# How a nanobody meets a DUF1918 protein

## The starting interface

The starting design is a 122-residue nanobody that sits mainly against the strands of its target, a DUF1918 domain-containing protein from Micrococcaceae. Every structure here is a computed model, and every binding outcome is a prediction drawn from such models, not a measurement.

Target sequence: MPVDKNTVVHSCHELTAGDEIVARSMGSLVHRGRVAERVPDHGLFWIMDELSGGRRLLDMSDLEIVRVPSAAIPANTNTEQTAD

Starting binder: QVQLQESGGGLVQAGGSLRLSCAVSGSTSGILAFDWYRQAPGKQRELVASLLKGGIEFYADSVKGRFTITRDNAKNTVYLQMNSLKPEDTAVYYCHAQQKIRGLGGYTDDYWGQGTQVTVSS

Computed backbone of the complex, before any changes:
Amino acid sequence: MPVDKNTVVHSCHELTAGDEIVARSMGSLVHRGRVAERVPDHGLFWIMDELSGGRRLLDMSDLEIVRVPSAAIPANTNTEQTAD
Amino acid sequence: QVQLQESGGGLVQAGGSLRLSCAVSGSTSGILAFDWYRQAPGKQRELVASLLKGGIEFYADSVKGRFTITRDNAKNTVYLQMNSLKPEDTAVYYCHAQQKIRGLGGYTDDYWGQGTQVTVSS
């Protein structure tokens, strides 16, 4: 299902692998990345942290999770767009 | 902040077993997971096993049924039991923890051991 605006996620069950998310704490962005594996019954899930390229476990009990629309990512983030 | 030091690596024959230890010291408050990663020459570092808060275990598909992660709180040690070892398990194995930074809300950072070499000969 396409995501067309920022959506606060209240349960790990609402997340799907590949979703782009930002995690906030006390109003500040603390982590961002794409959802990988989930542990829904424990409020835990993994992201691929886009800055580090590594896996990061997030705990929803500590963080506000916001799903970011895929349209918020520029269409040319694909490096294959420019021919040399 | 947490400090991690691996031991127990070495040379082992294919089909054999080895147990890695990760000595955990310093402050353990705010730890979400202990992990084992490995890195073979020319490859990216990959997750092998995780022990999450609440006792939940995760394993890479390549090691499921062969490797077991455990923690002994009395000894402040995390273990990786490796059974039925294969040559493709040859790598440097790293202990890792993800821990909340005091005073930074829910922000977490990564802490790594120095690594221990495991070599599986055929």
């Amino acid at each position: 299902m396409p995501v067309d605006k920022n959506t606060v996620v209240h349960s790990c069950h609402e997340l799907t692998a590949g979703d782009e998310i930002v995690a906030r704490s006390m109003g500040s962005l603390v982590h961002r990345g794409r959802v990988a594996e989930r542990v829904p019954d424990h409020g835990l899930f993994w992201i691929m942290d886009e800055l580090s390229g590594g896996r990061r476990l997030l705990d929803m009990s500590d963080l506000e999770i916001v799903r970011v629309p895929s349209a918020a990512i520029p269409a040319n983030t694909n490096t294959e767009q420019t021919a040399d | 902040q947490v400090q991690l030091q691996e031991s127990g690596g070495g040379l082992v024959q294919a089909g054999g077993s080895l147990r890695l230890s990760c000595a955990v010291s310093g402050s353990t408050s705010g730890i979400l997971a202990f992990d084992w990663y490995r890195q073979a020459p020319g490859k990216q570092r990959e997750l092998v096993a995780s022990l999450l808060k609440g006792g939940i275990e995760f394993y890479a598909d390549s090691v499921k049924g062969r490797f077991t992660i455990t923690r002994d709180n009395a000894k402040n040690t995390v273990y990786l039991q490796m059974n039925s070892l294969k040559p493709e398990d040859t790598a440097v194995y790293y202990c890792h923890a993800q821990q909340k930074i005091r005073g930074l809300g829910g922000y977490t950072d990564d802490y790594w051991g120095q690594g221990t070499q495991v070599t599986v000969s055929s």

Residues are numbered sequentially along each chain, not by an antibody scheme. The binder's CDR2 lays L52 against target L44, W46 and L57, while its CDR3 reaches target S25, V30, H31, R56 and L57. Binder K53, K100 and D110 form salt bridges with target D59, D62 and R56, respectively.

All swaps are in the binder. Each mutant is built from and compared with the current lead, the best design so far, which at first is the starting design.

## Around target V30, H31 and D62

Q: Binder Y107, in CDR3, rests against target V30 and H31. Does Y107->N do anything to binding at all?

A: Not really, it is predicted to be neutral, and the swap is not kept. Asparagine still touches target V30 and now hydrogen-bonds to H31, which may make up for the missing ring.

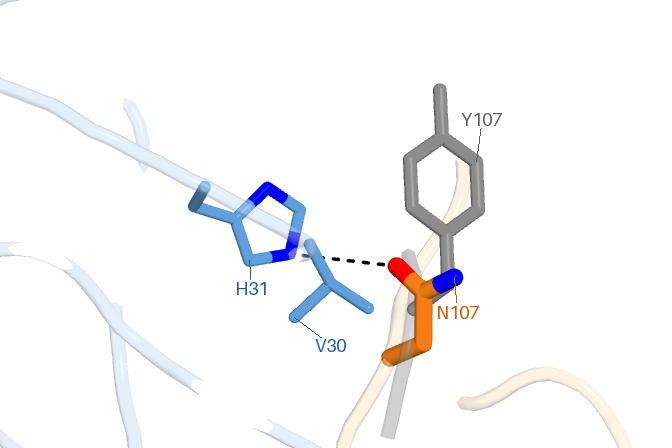
Y107->N beside target V30 and H31, with the old side chain gray, the new one orange and target residues blue. In every panel, a dashed line is a polar contact in that particular model; a bond that most other predictions lack is treated as absent in the text.

Q: Binder D35, in CDR1, has no stable target contact, while K100, in CDR3, pairs with target D62. Will the target be bound less tightly after D35->L + K100->I?

A: No, about equally tightly in the prediction, so the current lead stays. Binder L35 meets target W46, but I100 loses the salt bridge and only grazes target D59 and D62. Elsewhere CDR3 gains contacts, while binder L47, L52 and I56 lose some packing. The gains and losses may cancel.

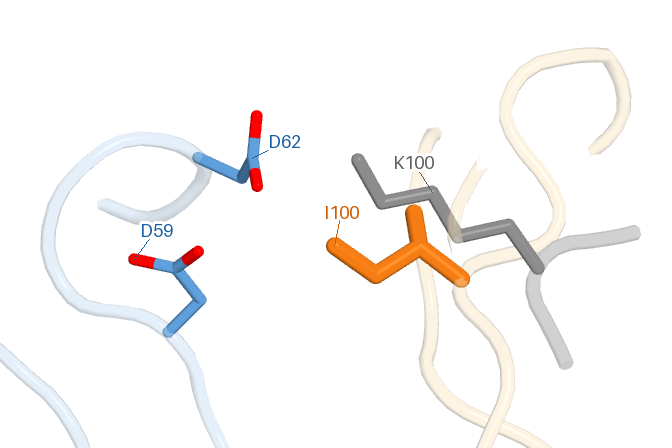
K100->I beside target D59 and D62.

## Around target W46 and R56

Q: Binder S50, in CDR2, just brushes target W46, and D110, in CDR3, pairs with target R56. Does the S50->L + D110->N mutant gain or lose affinity compared with the current lead?

A: It loses a great deal of predicted affinity and is dropped. The model finds no reliable placement, so new contacts cannot be read. Leucine may crowd target W46, and asparagine lacks the charge for a salt bridge, but the effects cannot be separated.

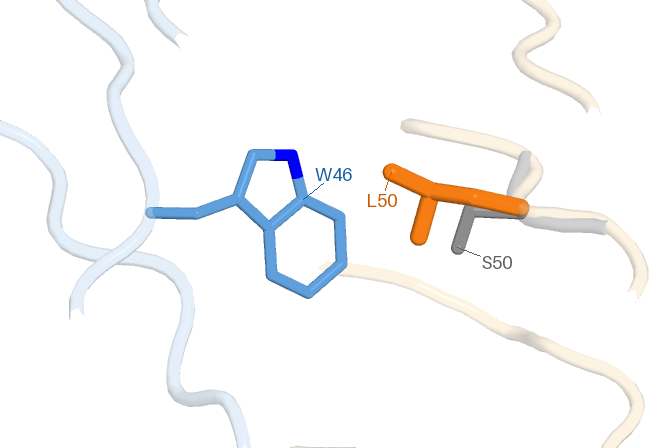
S50->L near target W46, with the mutant laid onto the earlier design's pose.

Q: Binder S50 lies beside target W46, Y107 against target V30 and H31, and D110 opposite target R56. What happens to binding with S50->N + Y107->R + D110->P?

A: Binding is predicted to deteriorate sharply, with no trustworthy pose, and the current lead stands. Proline removes the charge facing target R56 and restricts the backbone, a plausible cost, though either other swap could contribute.

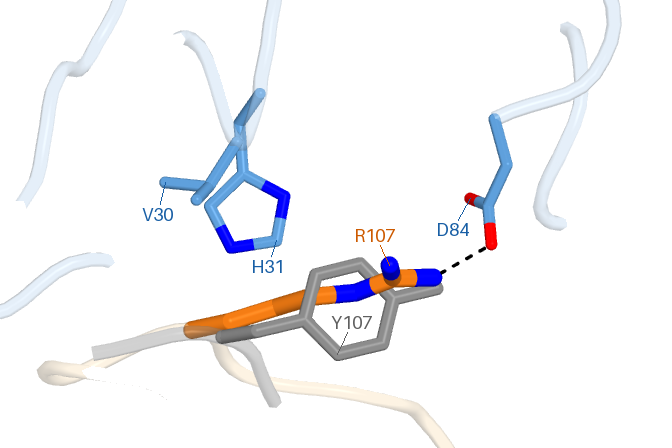
Y107->R with target V30, H31 and D84.

Q: Binder F58, in CDR2, leans on target E37, and T108, in CDR3, hydrogen-bonds to target H31 and R56 through both backbone and side chain. Does F58->I + T108->I affect binding at all?

A: Yes, it greatly weakens predicted binding and is discarded. How this mutant would sit is unclear. Losing the threonine hydroxyl, the flat aromatic ring or both could be responsible.

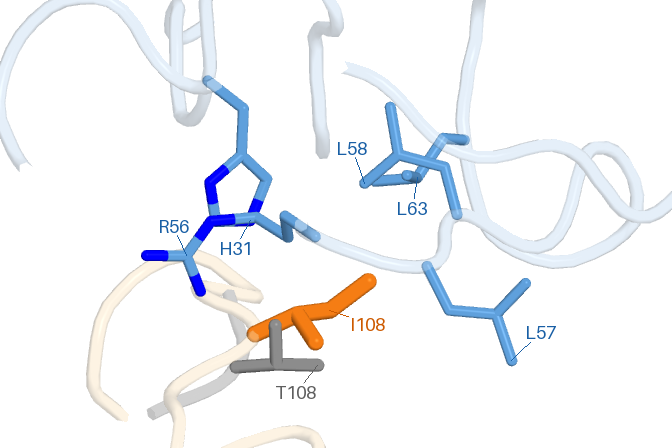
T108->I among target H31, R56, L57, L58 and L63.

Q: Binder D35 makes no lasting contact, and S50 only skims target W46. Will the target be held less tightly after D35->Y + S50->N?

A: Yes, far less tightly according to the model, which settles on no dependable complex. Neither swap is kept. The slight original contacts do not explain the loss, although two larger side chains may not fit near target W46.

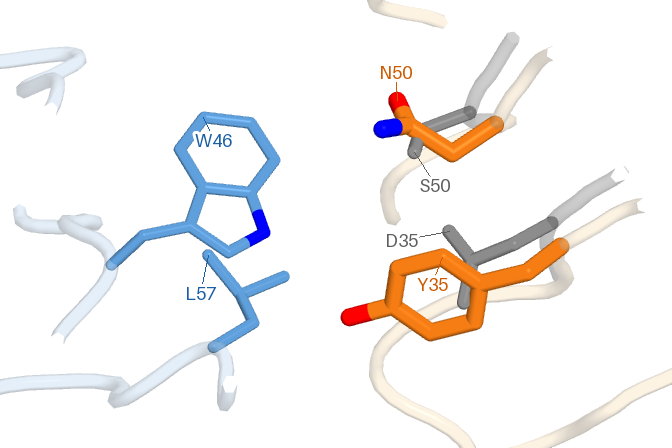
D35->Y + S50->N near target W46 and L57.

## Target E37 and the binder's CDR1

Q: The ring of binder F58 lies against target E37. Does the F58->R mutant gain or lose affinity relative to the current lead?

A: Neither; predicted affinity is roughly conserved, and phenylalanine stays. Arginine keeps the packing and adds a salt bridge to target E37, while binder framework residue L47 loses touch with target R56, or more exactly with its neighbour R55 alone. The new pair may earn little because both charges must give up some water.

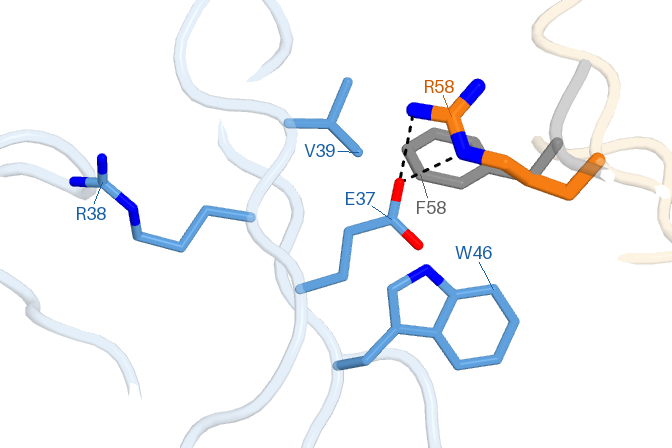
F58->R with target E37, R38, V39 and W46.

Q: Binder F58 has target E37 as its packing partner. What happens to binding when the binder carries F58->W?

A: Binding is predicted to improve, and this mutant becomes the current lead. Tryptophan touches both E37 and W46 of the target, so its broader ring probably helps by burying more nonpolar surface. In CDR3, binder G106 takes over from T108 the backbone hydrogen bond to target H31, and binder Y107 stops packing against that histidine.

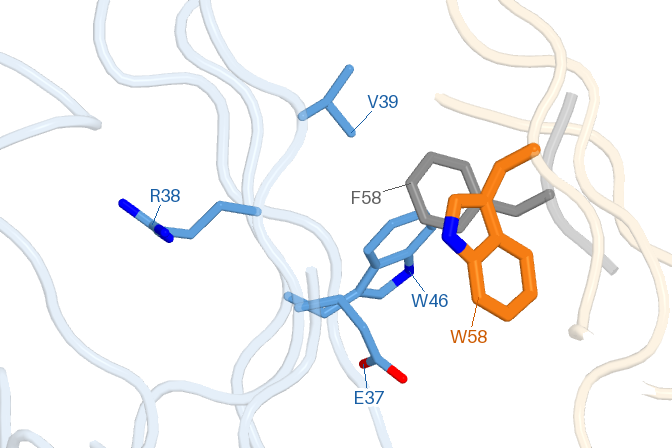
F58->W with target E37, R38, V39 and W46.

Q: Binder F34, in CDR1, has no consistent contact with the target. Does F34->Y do anything to binding?

A: Not really, it is neutral in the model and is not adopted. Tyrosine makes no steady contact either, so its hydroxyl probably has nothing on the target to engage.

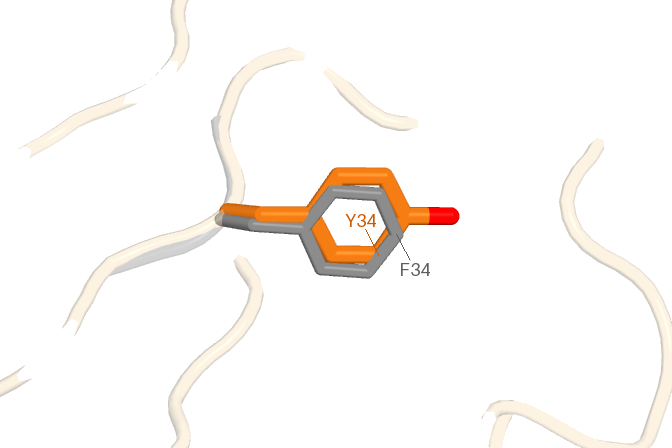
F34->Y, with no target residue close enough to be drawn.

## Target L57 and the surrounding strands

Q: In CDR3, binder Q98 lies against target R56 and L57 and hydrogen-bonds to the latter's backbone. Binder Y107 touches target V30, and binder T108 hydrogen-bonds to target R56. Will the target be bound less tightly after Q98->E + Y107->R + T108->V?

A: Yes, much less tightly by prediction, so the current lead is unchanged. Binder E98 keeps target L57 but loses R56, and binder R107 hardly reaches target V30 and H31. Binder V108 packs and forms backbone hydrogen bonds with target H31 and R56, but has no hydroxyl to offer. Binder K53 and G106 also lose contacts with target L44 and H31, respectively. These losses may add up, and no swap can be singled out.

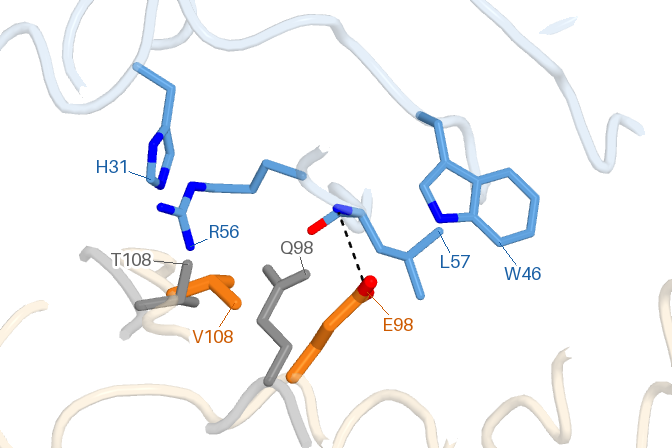
Q98->E + T108->V among target H31, W46, R56 and L57.

Q: Binder R102, in CDR3, has no regular partner on the target. Does the R102->P mutant gain or lose affinity?

A: Neither; computed affinity is about the same, and the swap is left behind. Proline finds no partner either. Target H31 exchanges its bond to binder G106 for contacts with binder Y107 and T108, apparently an even trade.

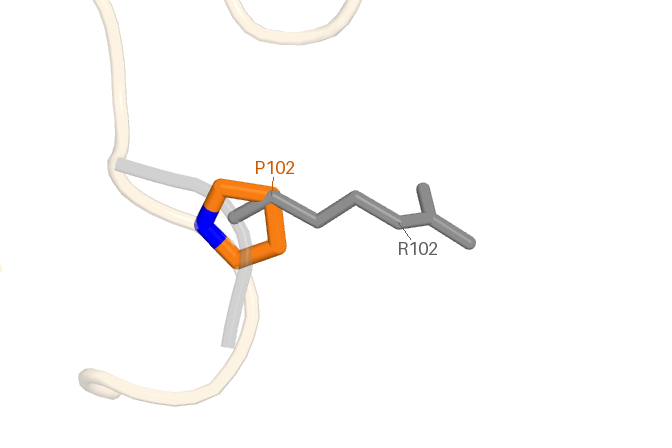
R102->P, with no target residue near enough to be drawn.

Q: Binder L32, in CDR1, now only grazes target L57, as binder S50 does target W46. Binder L52 nestles against target L44, W46 and L57. What happens to binding with L32->Q + S50->P + L52->Y?

A: Binding is expected to deteriorate severely, and the mutant is set aside without a credible pose. Tyrosine may be too large for the hydrophobic patch that leucine fits, though proline could also distort CDR2 and glutamine adds polarity nearby.

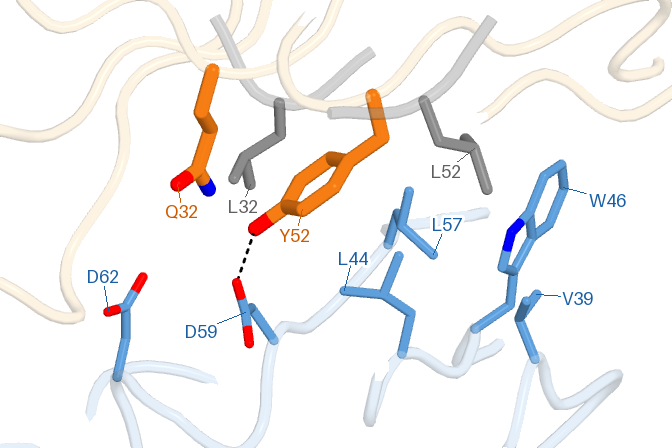
L52->Y + L32->Q with target V39, L44, W46, L57, D59 and D62.

Q: Binder L52 covers target L44, W46 and L57, and the backbone of binder G106 bonds to target H31. Does L52->Y + G106->N change binding at all?

A: Yes, it weakens predicted binding greatly, leaves the placement uncertain and is not kept. Tyrosine at binder position 52 again comes under suspicion, but replacing a flexible glycine could equally disturb CDR3.

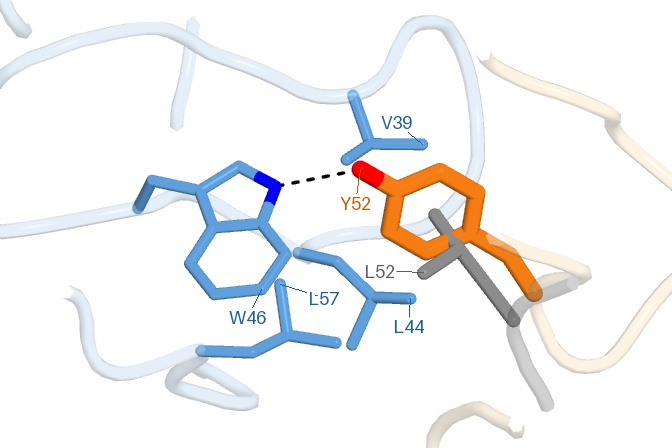
L52->Y with target V39, L44, W46 and L57.

## The CDR2 and CDR3 loops

Q: In the current lead, I56 of CDR2 rests on target H42. Will the target be bound less tightly after I56->P?

A: Yes, less tightly in the model, so isoleucine stays. Proline touches both V39 and H42 of the target, but binder K53 comes away from target L44, and the contacts with target H31 shift from binder G106 to Y107 and T108. Proline may strain the CDR2 backbone enough to outweigh its added contact.

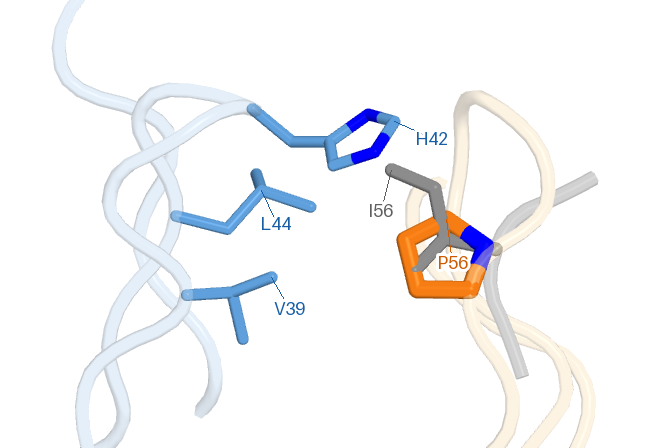
I56->P beside target V39, H42 and L44.

Q: Binder Q98 engages target R56 and L57, binder G106 bonds to target H31, and binder D109, also in CDR3, skims target R56. Does the Q98->R + G106->S + D109->E mutant gain or lose affinity?

A: It loses predicted affinity by a wide margin and is rejected. No reliable arrangement emerges. An arginine at binder position 98 might be repelled by target R56, and serine might restrict the loop, but neither is tested alone.

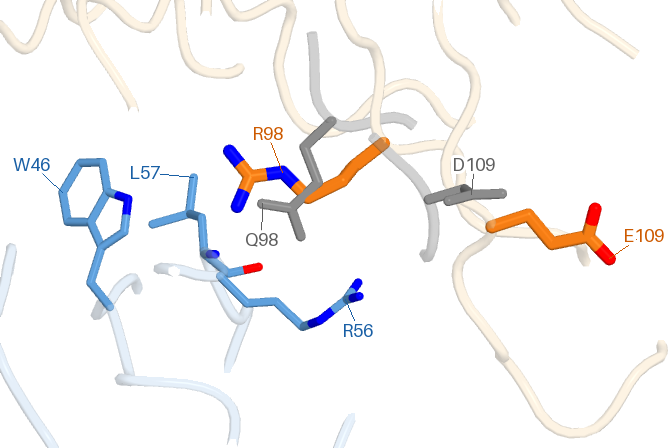
Q98->R + D109->E near target W46, R56 and L57.

Q: In CDR3, binder I101 has no stable target contact, and G105 lightly touches target S25 and V30. What happens to binding when the binder carries I101->P + G105->P?

A: Binding is predicted to improve, and both swaps join W58 in the current lead. Binder P105 makes a backbone hydrogen bond to target S25 and sits against M26, while binder P101 remains without a partner. Binder S50 also settles against target W46. The prolines may hold the loop in a suitable shape, though their separate shares are unknown.

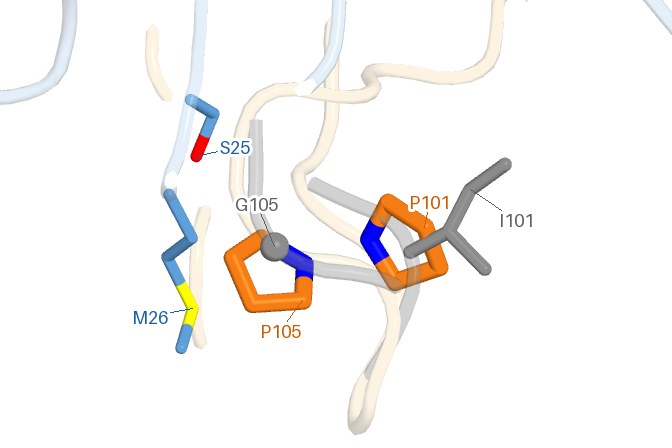
G105->P + I101->P with target S25 and M26.

Q: Binder A33, in CDR1, grazes target L57; binder G55, in CDR2, has no steady partner; and binder K100 pairs with target D62. Does A33->S + G55->D + K100->R do anything to binding?

A: Yes, it strengthens predicted binding, and all three swaps enter the current lead. Binder R100 keeps the salt bridge, S33 still only grazes target L57, and binder D55 finds no partner. Binder Q98 gains packing against target R56, while binder S50 eases off target W46. These small shifts do not clearly explain the gain.

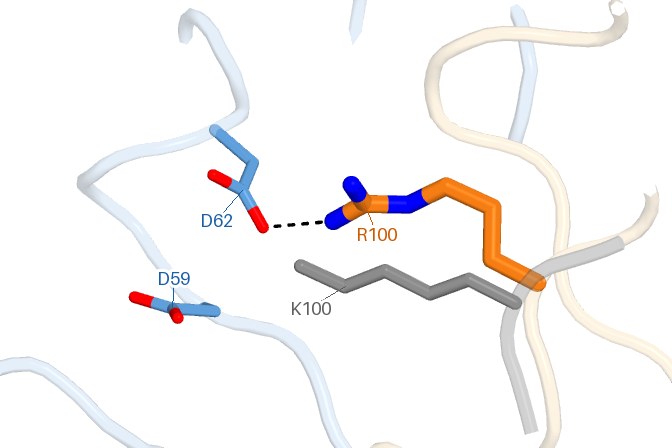
K100->R beside target D59 and D62.

Q: Binder S50, G106 and Y107 respectively brush target W46, bond to H31 and lean on V30. Will the target be held less tightly after S50->T + G106->R + Y107->W?

A: Yes, far less tightly in the prediction, with no convincing pose, and the current lead stands. Each swap adds bulk, so crowding is a reasonable guess, but its location is unknown.

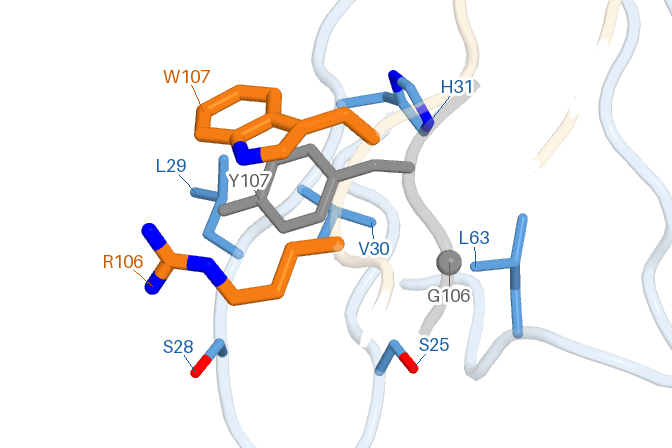
G106->R + Y107->W laid onto the earlier design's pose, with target S25, S28, L29, V30, H31 and L63.

## The whole interface

The best design overall carries A33->S + G55->D + F58->W + K100->R + I101->P + G105->P. It is predicted to bind far better than the starting design, and its interface is modelled with confidence.

Final binder: QVQLQESGGGLVQAGGSLRLSCAVSGSTSGILSFDWYRQAPGKQRELVASLLKGDIEWYADSVKGRFTITRDNAKNTVYLQMNSLKPEDTAVYYCHAQQRPRGLPGYTDDYWGQGTQVTVSS

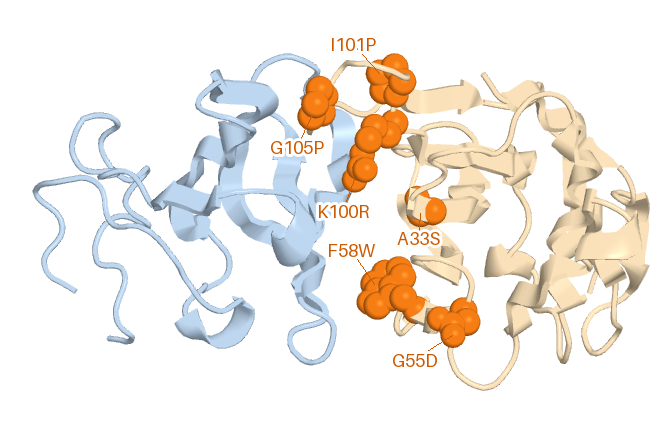
The whole final complex, with the target pale blue, the binder pale orange and side chains that differ from the start as orange spheres.

The predictions favor a binder that covers target L44, W46 and L57 with nonpolar side chains: leucines at binder positions 32, 47 and 52, and tryptophan at 58, the only swap shown to help on its own. Isoleucine at binder position 56 is preferred to proline.

Around that patch, the favored design matches charges, with binder K53, R100 and D110 facing target D59, D62 and R56. Not every salt bridge counts for much: adding one at binder position 58 is neutral, as is losing the one at 100 alongside D35->L. In CDR3, the predictions favor hydrogen-bonding Q98 and T108, glycine at 106 and the proline pair at 101 and 105, while position 107 accepts tyrosine or asparagine.

They disfavor mutants that replace binder S50 or G106, put tyrosine at 52, place a charge at 98, or remove the hydroxyl of T108 or the charge of D110. Each of these changes appears only alongside others, so they are risks to avoid, not individually proven causes.